Engineer: The binder covers a mostly helical face of the ribosomal processing cysteine protease Prp from Eubacteriales, a hydrophobic patch with acidic residues at its edges.
The target is MINRIEFFKSGDMLTGFECKGHTGFADEGNDVLCAFISSACYLTANTITDVIKLDARASASDGYMSLRIKSSPEKAQDILNGLVLHMTELQKDYPQNIKVTISEV
The starting 85-residue minibinder is GESEKERRFRDTIIPQYKLMAKLIVIAPKSEKRRKVLRAHMKIAVSYLPPELLDMLEAEGEKLAKSEKDKKAGEVLLEIVKEVRQ

Predicted structure:
Amino acid sequence: MINRIEFFKSGDMLTGFECKGHTGFADEGNDVLCAFISSACYLTANTITDVIKLDARASASDGYMSLRIKSSPEKAQDILNGLVLHMTELQKDYPQNIKVTISEV
Amino acid sequence: GESEKERRFRDTIIPQYKLMAKLIVIAPKSEKRRKVLRAHMKIAVSYLPPELLDMLEAEGEKLAKSEKDKKAGEVLLEIVKEVRQ
């Protein structure tokens, strides 16, 4: 099972992310990892939209989530960079199950 | 009563904090890993205005009183205390 997290950036600023996971052959260890990934993504997205209140497009469906900030992303840099660190550190523990990328948009 | 902002926080965001706190207790393979994962949650907490921080603290207290989830409640309460300083 591969959990793929793609962060979007424009220059030096992160602008959002997309999270995709495969939902097939999960065992107990994979269930915990998927929960960790999804909870971090949801917490980040909801903090941006509901607490910081930036103008953003958020989408979620089974095994998929994305957040794209439409306004200035400056106020969200701390939590977005925190999510990058969260995911890259999980990748170190689960290198066969997590792939993190960052793409210019 | 409770505002719409507070209701959305309680219904949507607080469950995510509780789940993350539980996962931080059981999932990381090392203390270094746990500290990094905890840091992301602390960043999120640092954005909360006082009224939402109070709500999170109350949920942490409830969680810390449960036999099953005491350690997760302690994680949340420790983070709230750090952010208030």
How does it sit?

Analyst: Its first helix runs along target F36, L43 and N46, and its second crosses from target D93 to I79. All structures and binding outcomes here are computational predictions, with nothing measured.

Engineer: What do the binder mutations Q16G and R33K do?

Analyst: The variant ranks level with the start, which remains the running best. In the first helix, glycine gives up Q16's packing and hydrogen bonds around target Y42, L43 and N46, suggesting these are dispensable. In the second, K33 leaves target L90 but keeps the salt bridge to D93.

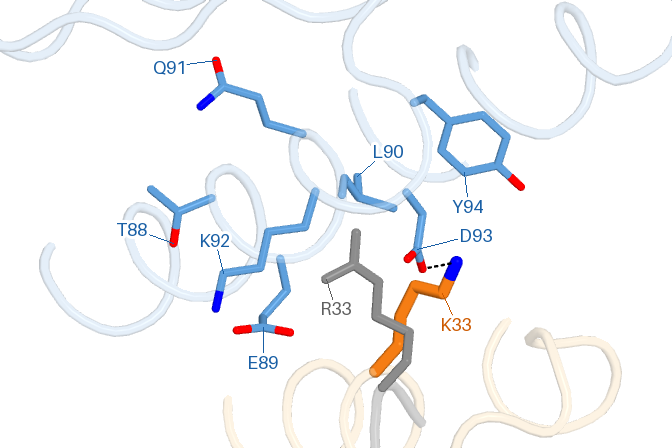
R33K near target L90 and D93, with the old side chain gray, the new one orange and target residues blue. Only one of the repeated predictions is pictured each time, with dashes for its possible hydrogen bonds; a bond that most other predictions lack is treated as absent in the text.

Engineer: And H40L with I43Q, in the second helix?

Analyst: They rank worse. Leucine still lies against target A40, G82 and L83 but cannot make histidine's hydrogen bond to T44. Glutamine keeps isoleucine's neighbors, target D78 and I79, while being more polar. Either change could be responsible.

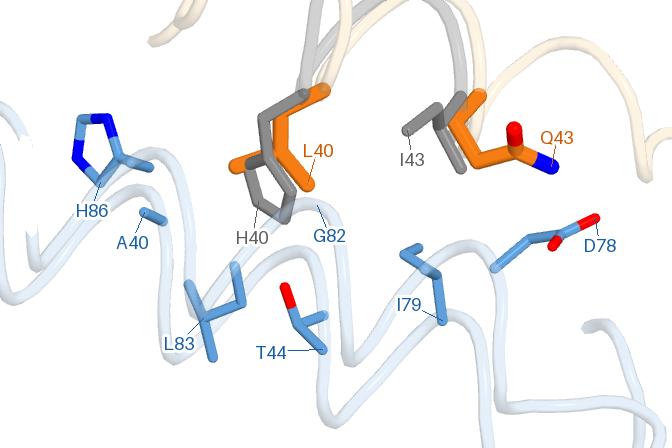
H40L and I43Q with target T44, D78, I79 and L83.

Engineer: How about L23F and I43V?

Analyst: These are predicted to destabilize the complex greatly. Both keep their partners: target A35 and F36 for position 23, D78 and I79 for 43. Binder Q16 loses its hydrogen bond to target N46, but contacts alone hardly explain so large a drop.

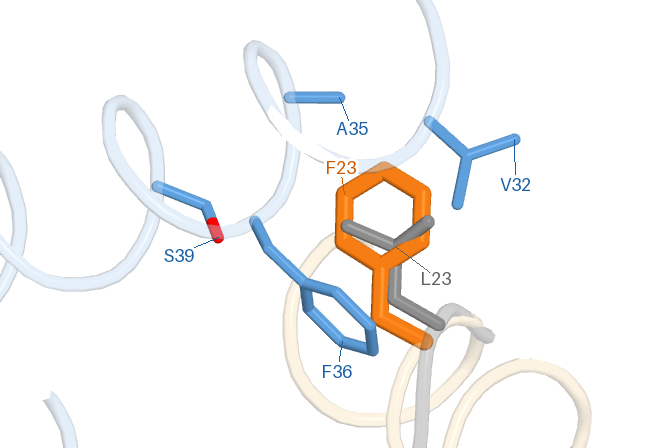
L23F beside target A35 and F36.

Engineer: What happens with Q16L and K29L?

Analyst: The variant is far less likely to bind, by the model. L16 replaces hydrogen bonds with packing that extends to target S39, while loop residue 29 shifts from target Y94 to F36. Since the glycine variant manages without those bonds, leucine's shape or the loop change is the likelier cause.

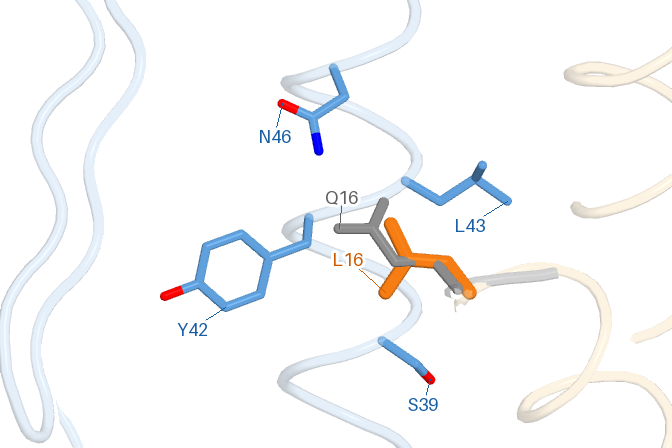
Q16L among target S39, Y42, L43 and N46.

Engineer: Take V36K with I43P.

Analyst: That pair underperforms heavily in silico. K36 forms a salt bridge with target E89, but leaves L85 and approaches the like charge of K92. P43 loses target I79, and proline may also distort the second helix.

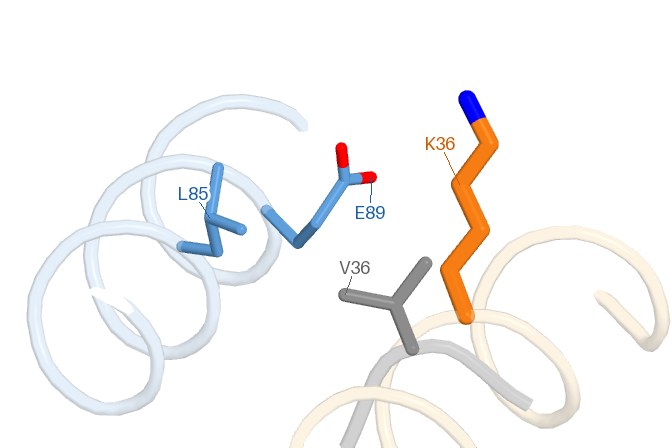
V36K near target L85 and E89.

Engineer: What about L23R and L52K?

Analyst: Predicted binding hardly moves, so neither is kept. R23 loses target A35 but retains F36, perhaps through its aliphatic stem. Position 52, in the third helix, has no steady contact before or after.

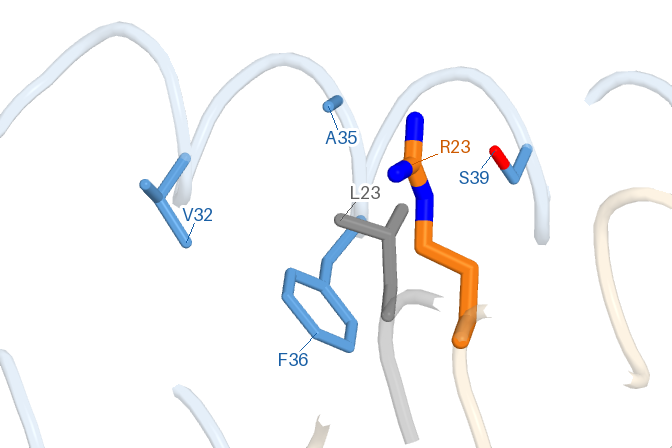
L23R with target A35 and F36.

Engineer: And I43S with Y47K?

Analyst: They rank far worse, and the model cannot place the binder reliably, so the new contacts are unknown. Both original residues cover target I79, and the tyrosine also reaches target T47 and I52. Putting polar and charged groups together over this hydrophobic patch plausibly undermines it.

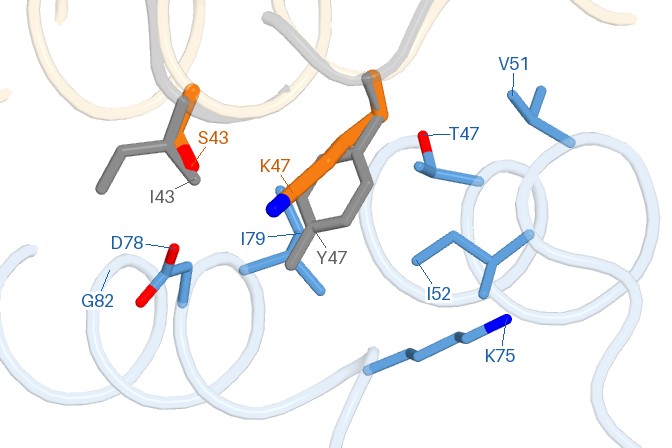
Y47K and I43S near target T47, I52, D78 and I79.

Engineer: How do I24V and L52F fare?

Analyst: The ranking is essentially unchanged. Valine loses a faint contact with target F36, and phenylalanine only grazes target D50 and V51. Both positions look peripheral.

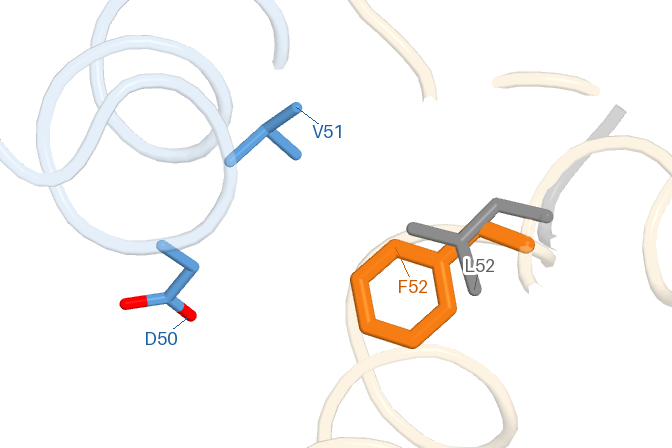
L52F beside target D50 and V51.

Engineer: What of Q16R and K29R?

Analyst: In silico, they match the running best. R16 still lies along target Y42 and L43 and hydrogen-bonds to N46, much as glutamine does. R29 only brushes target Y94, with no evident cost to the variant.

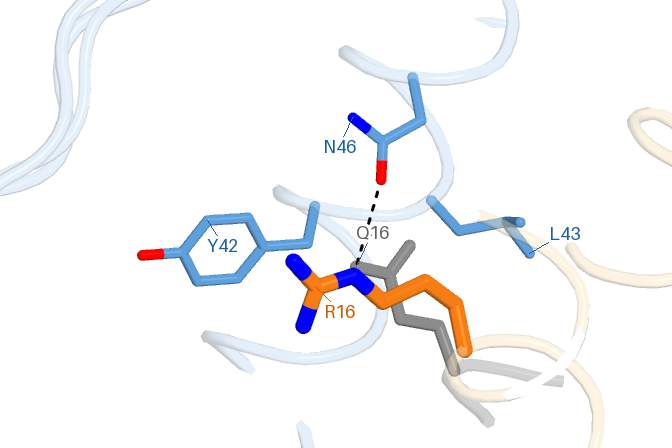
Q16R with target Y42, L43 and N46.

Engineer: Suppose we have T12D and Q16K.

Analyst: They are predicted to diminish binding. K16 touches target Y42 and N46 but loses L43 and the hydrogen bonds. D12, like threonine, just skims target N46. Given the glycine result, the added charges may matter more than the lost bonds.

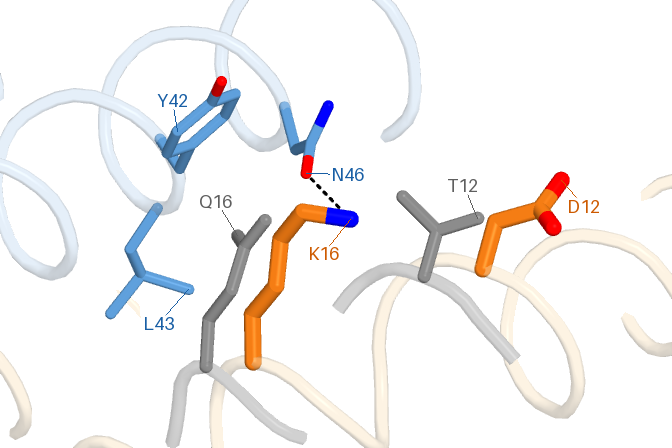
Q16K and T12D near target Y42, L43 and N46.

Engineer: And A27L with I43V?

Analyst: The variant ranks worse. Loop residue 27 still meets target F36, though binder P28 loses it, and V43 retains target D78 and I79. Both variants carrying I43V fall, which casts suspicion on valine without isolating it.

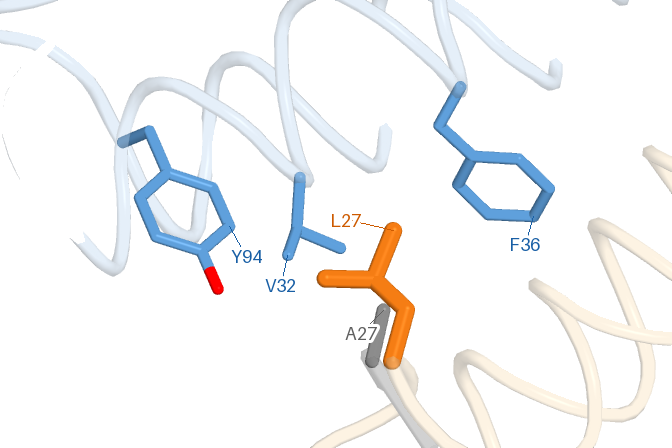
A27L with target V32, F36 and Y94.

Engineer: What comes of H40Y and I43A?

Analyst: They perform about like the running best, still the starting design. Y40 keeps the hydrogen bond to target T44, adds bonds to the target backbone and reaches L43. A43 loses target I79 and scarcely meets D78. Tyrosine may offset the smaller side chain, or alanine may simply be tolerated.

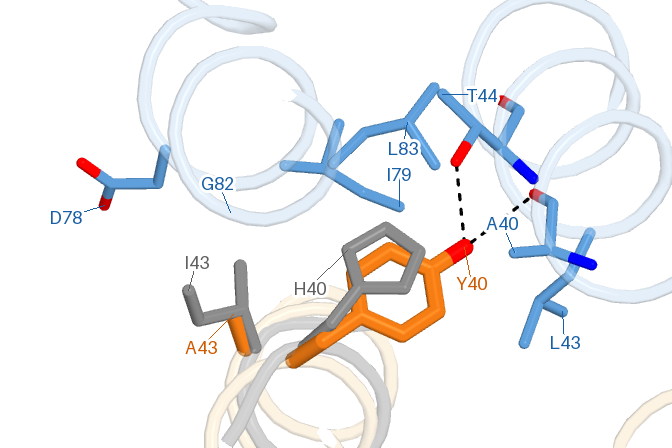
H40Y and I43A among target A40, L43, T44, D78 and I79.

Engineer: How about K32R and L37M, in the second helix?

Analyst: This variant outperforms the start in silico and becomes the running best, so both mutations carry forward. Where lysine has no steady contact, R32 forms a salt bridge with target E89, despite the nearby positive K92. M37 keeps leucine's partners, target F36 and H86. The bridge or methionine's flexible fit could each contribute.

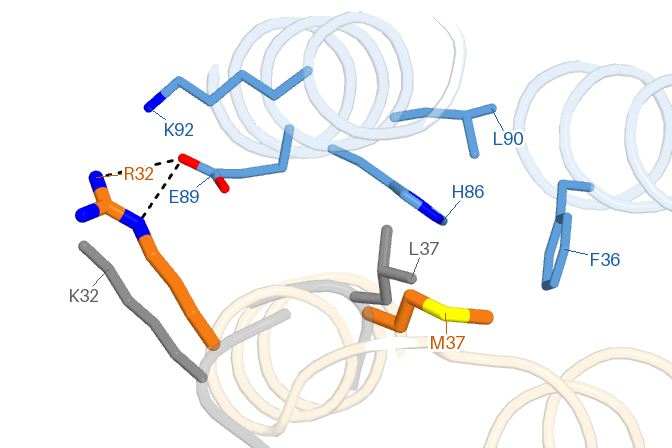
L37M and K32R with target F36, H86, E89 and K92.

Engineer: On that background, what do I13V and V36L do?

Analyst: By the model, they make binding less likely. V13, in the first helix, stays against target N46 and D50. L36 keeps target L85 and E89 but loses H86, and binder R32 stops resting on E89. The longer leucine may fit less well, though its effect is not isolated.

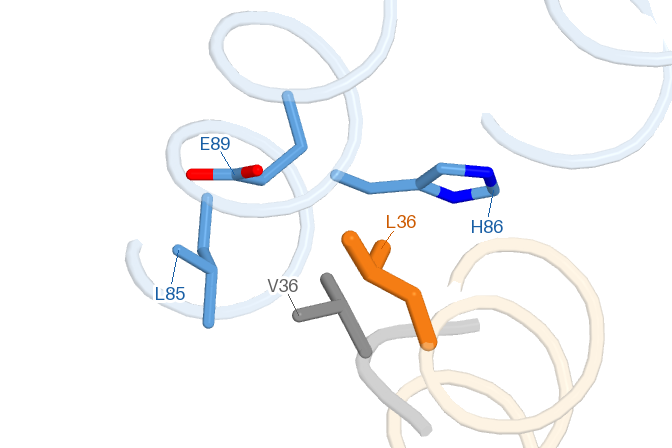
V36L with target L85, H86 and E89.

Engineer: And I13H with R33L?

Analyst: They are predicted to boost binding, and both enter the new running best. H13 keeps isoleucine's contacts and adds a hydrogen bond to target D50, a natural partner for a polar ring. L33 gives up target F36 and the D93 salt bridge but stays against E89 and L90, while binder S30 now hydrogen-bonds to D93. The gain belongs to the pair.

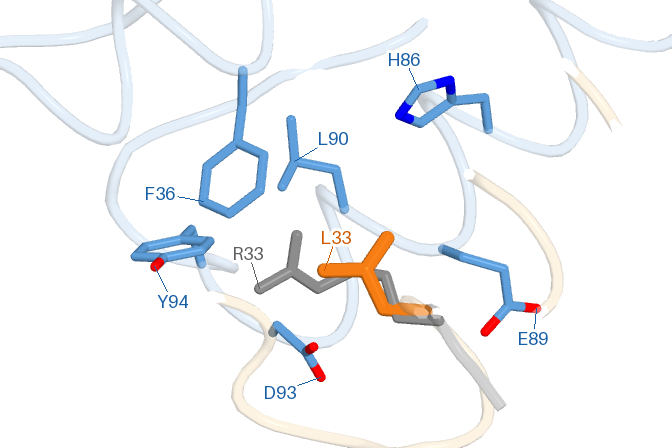
R33L among target F36, E89, L90 and D93.

Engineer: What about R32K and Y47V?

Analyst: The variant ranks alongside the running best, which stands. K32 still touches target E89. V47 trades target T47, I52, I79 and a hydrogen bond to the K75 backbone for contact with V51. Neither arginine nor tyrosine appears essential on this background.

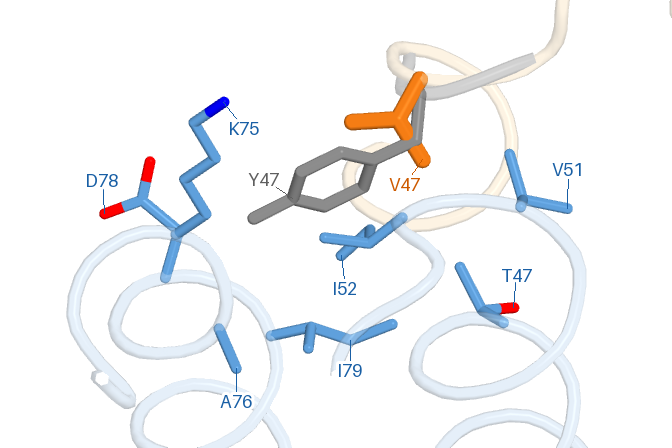
Y47V near target T47, V51, I52 and I79.

Engineer: And L33M with Y47L?

Analyst: Predicted stability stays much the same, and neither is adopted. M33 adds target H86, while binder S30 loses its bond to D93. Of tyrosine's partners, L47 retains only target I52. A smaller hydrophobic residue again seems sufficient there.

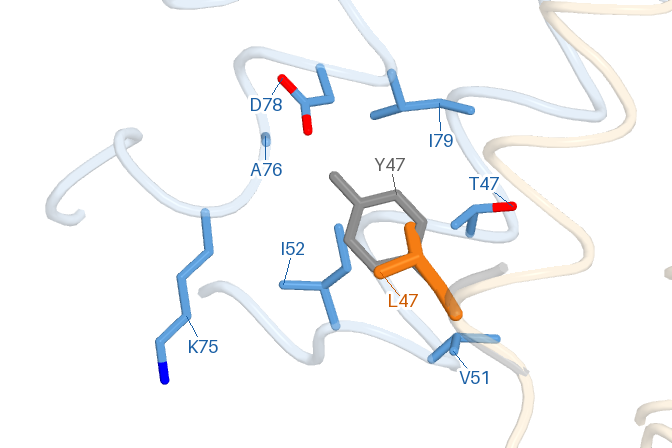
Y47L near target T47, I52 and I79.

Engineer: How do A27K and L33F compare?

Analyst: They leave the variant about as likely to bind, by the model, as the running best. K27 keeps target F36 and reaches V32. F33 adds target F36 and H86, but binder M20 and H40 lose H86, so the contacts may merely be redistributed.

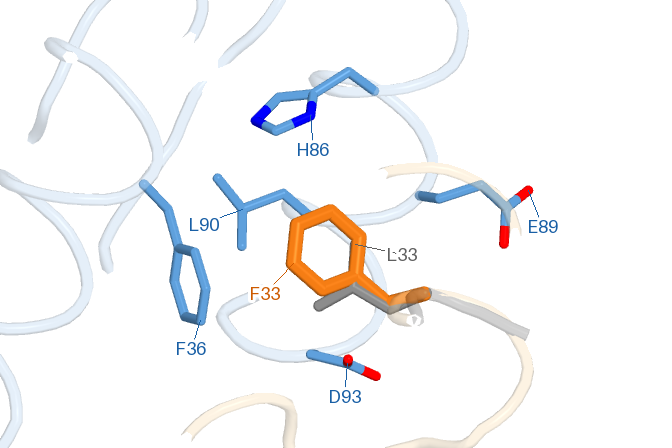
L33F among target F36, H86, E89 and L90.

Engineer: Which design is best overall?

Analyst: The one carrying I13H, K32R, R33L and L37M. It ranks far better than the start, with a confidently predicted interface.
Its sequence is GESEKERRFRDTHIPQYKLMAKLIVIAPKSERLRKVMRAHMKIAVSYLPPELLDMLEAEGEKLAKSEKDKKAGEVLLEIVKEVRQ

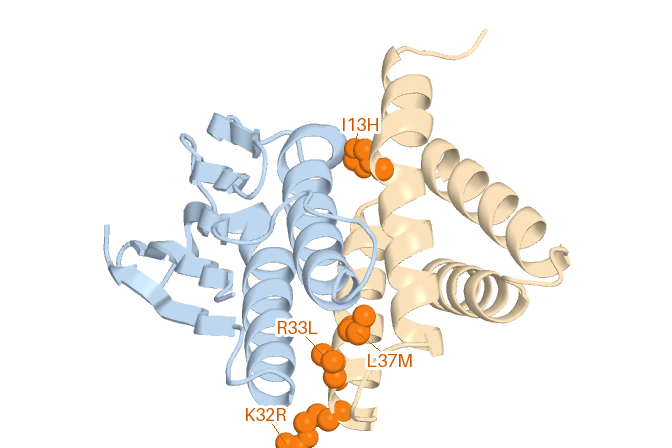
The final complex, with the target pale blue, the binder pale orange and side chains that differ from the start as orange spheres.

Engineer: So what does this target want from a binder?

Analyst: The predictions favor a hydrophobic center with polar partners at the rim, though paired mutations make single-position lessons tentative. In the modelled center, binder M20, L23 and M37 cover the region around target F36, L43 and H86, with V36 on target L85 and I43 on target I79. Position 40 seems to suit a ring that hydrogen-bonds to target T44, either histidine or tyrosine.

At the rim, the favored design places H13 by target D50, R32 by target E89 and a hydrophobic residue at 33 against target L90, with S30 meeting target D93. Position 47 accepts tyrosine, leucine or valine, and 24 and 52 appear to matter little.

The predictions argue against proline in the second helix and against making 43 and 47 polar together. They also advise caution with phenylalanine at 23, lysine or leucine at 36, valine at 43, and the pairs Q16L with K29L and T12D with Q16K.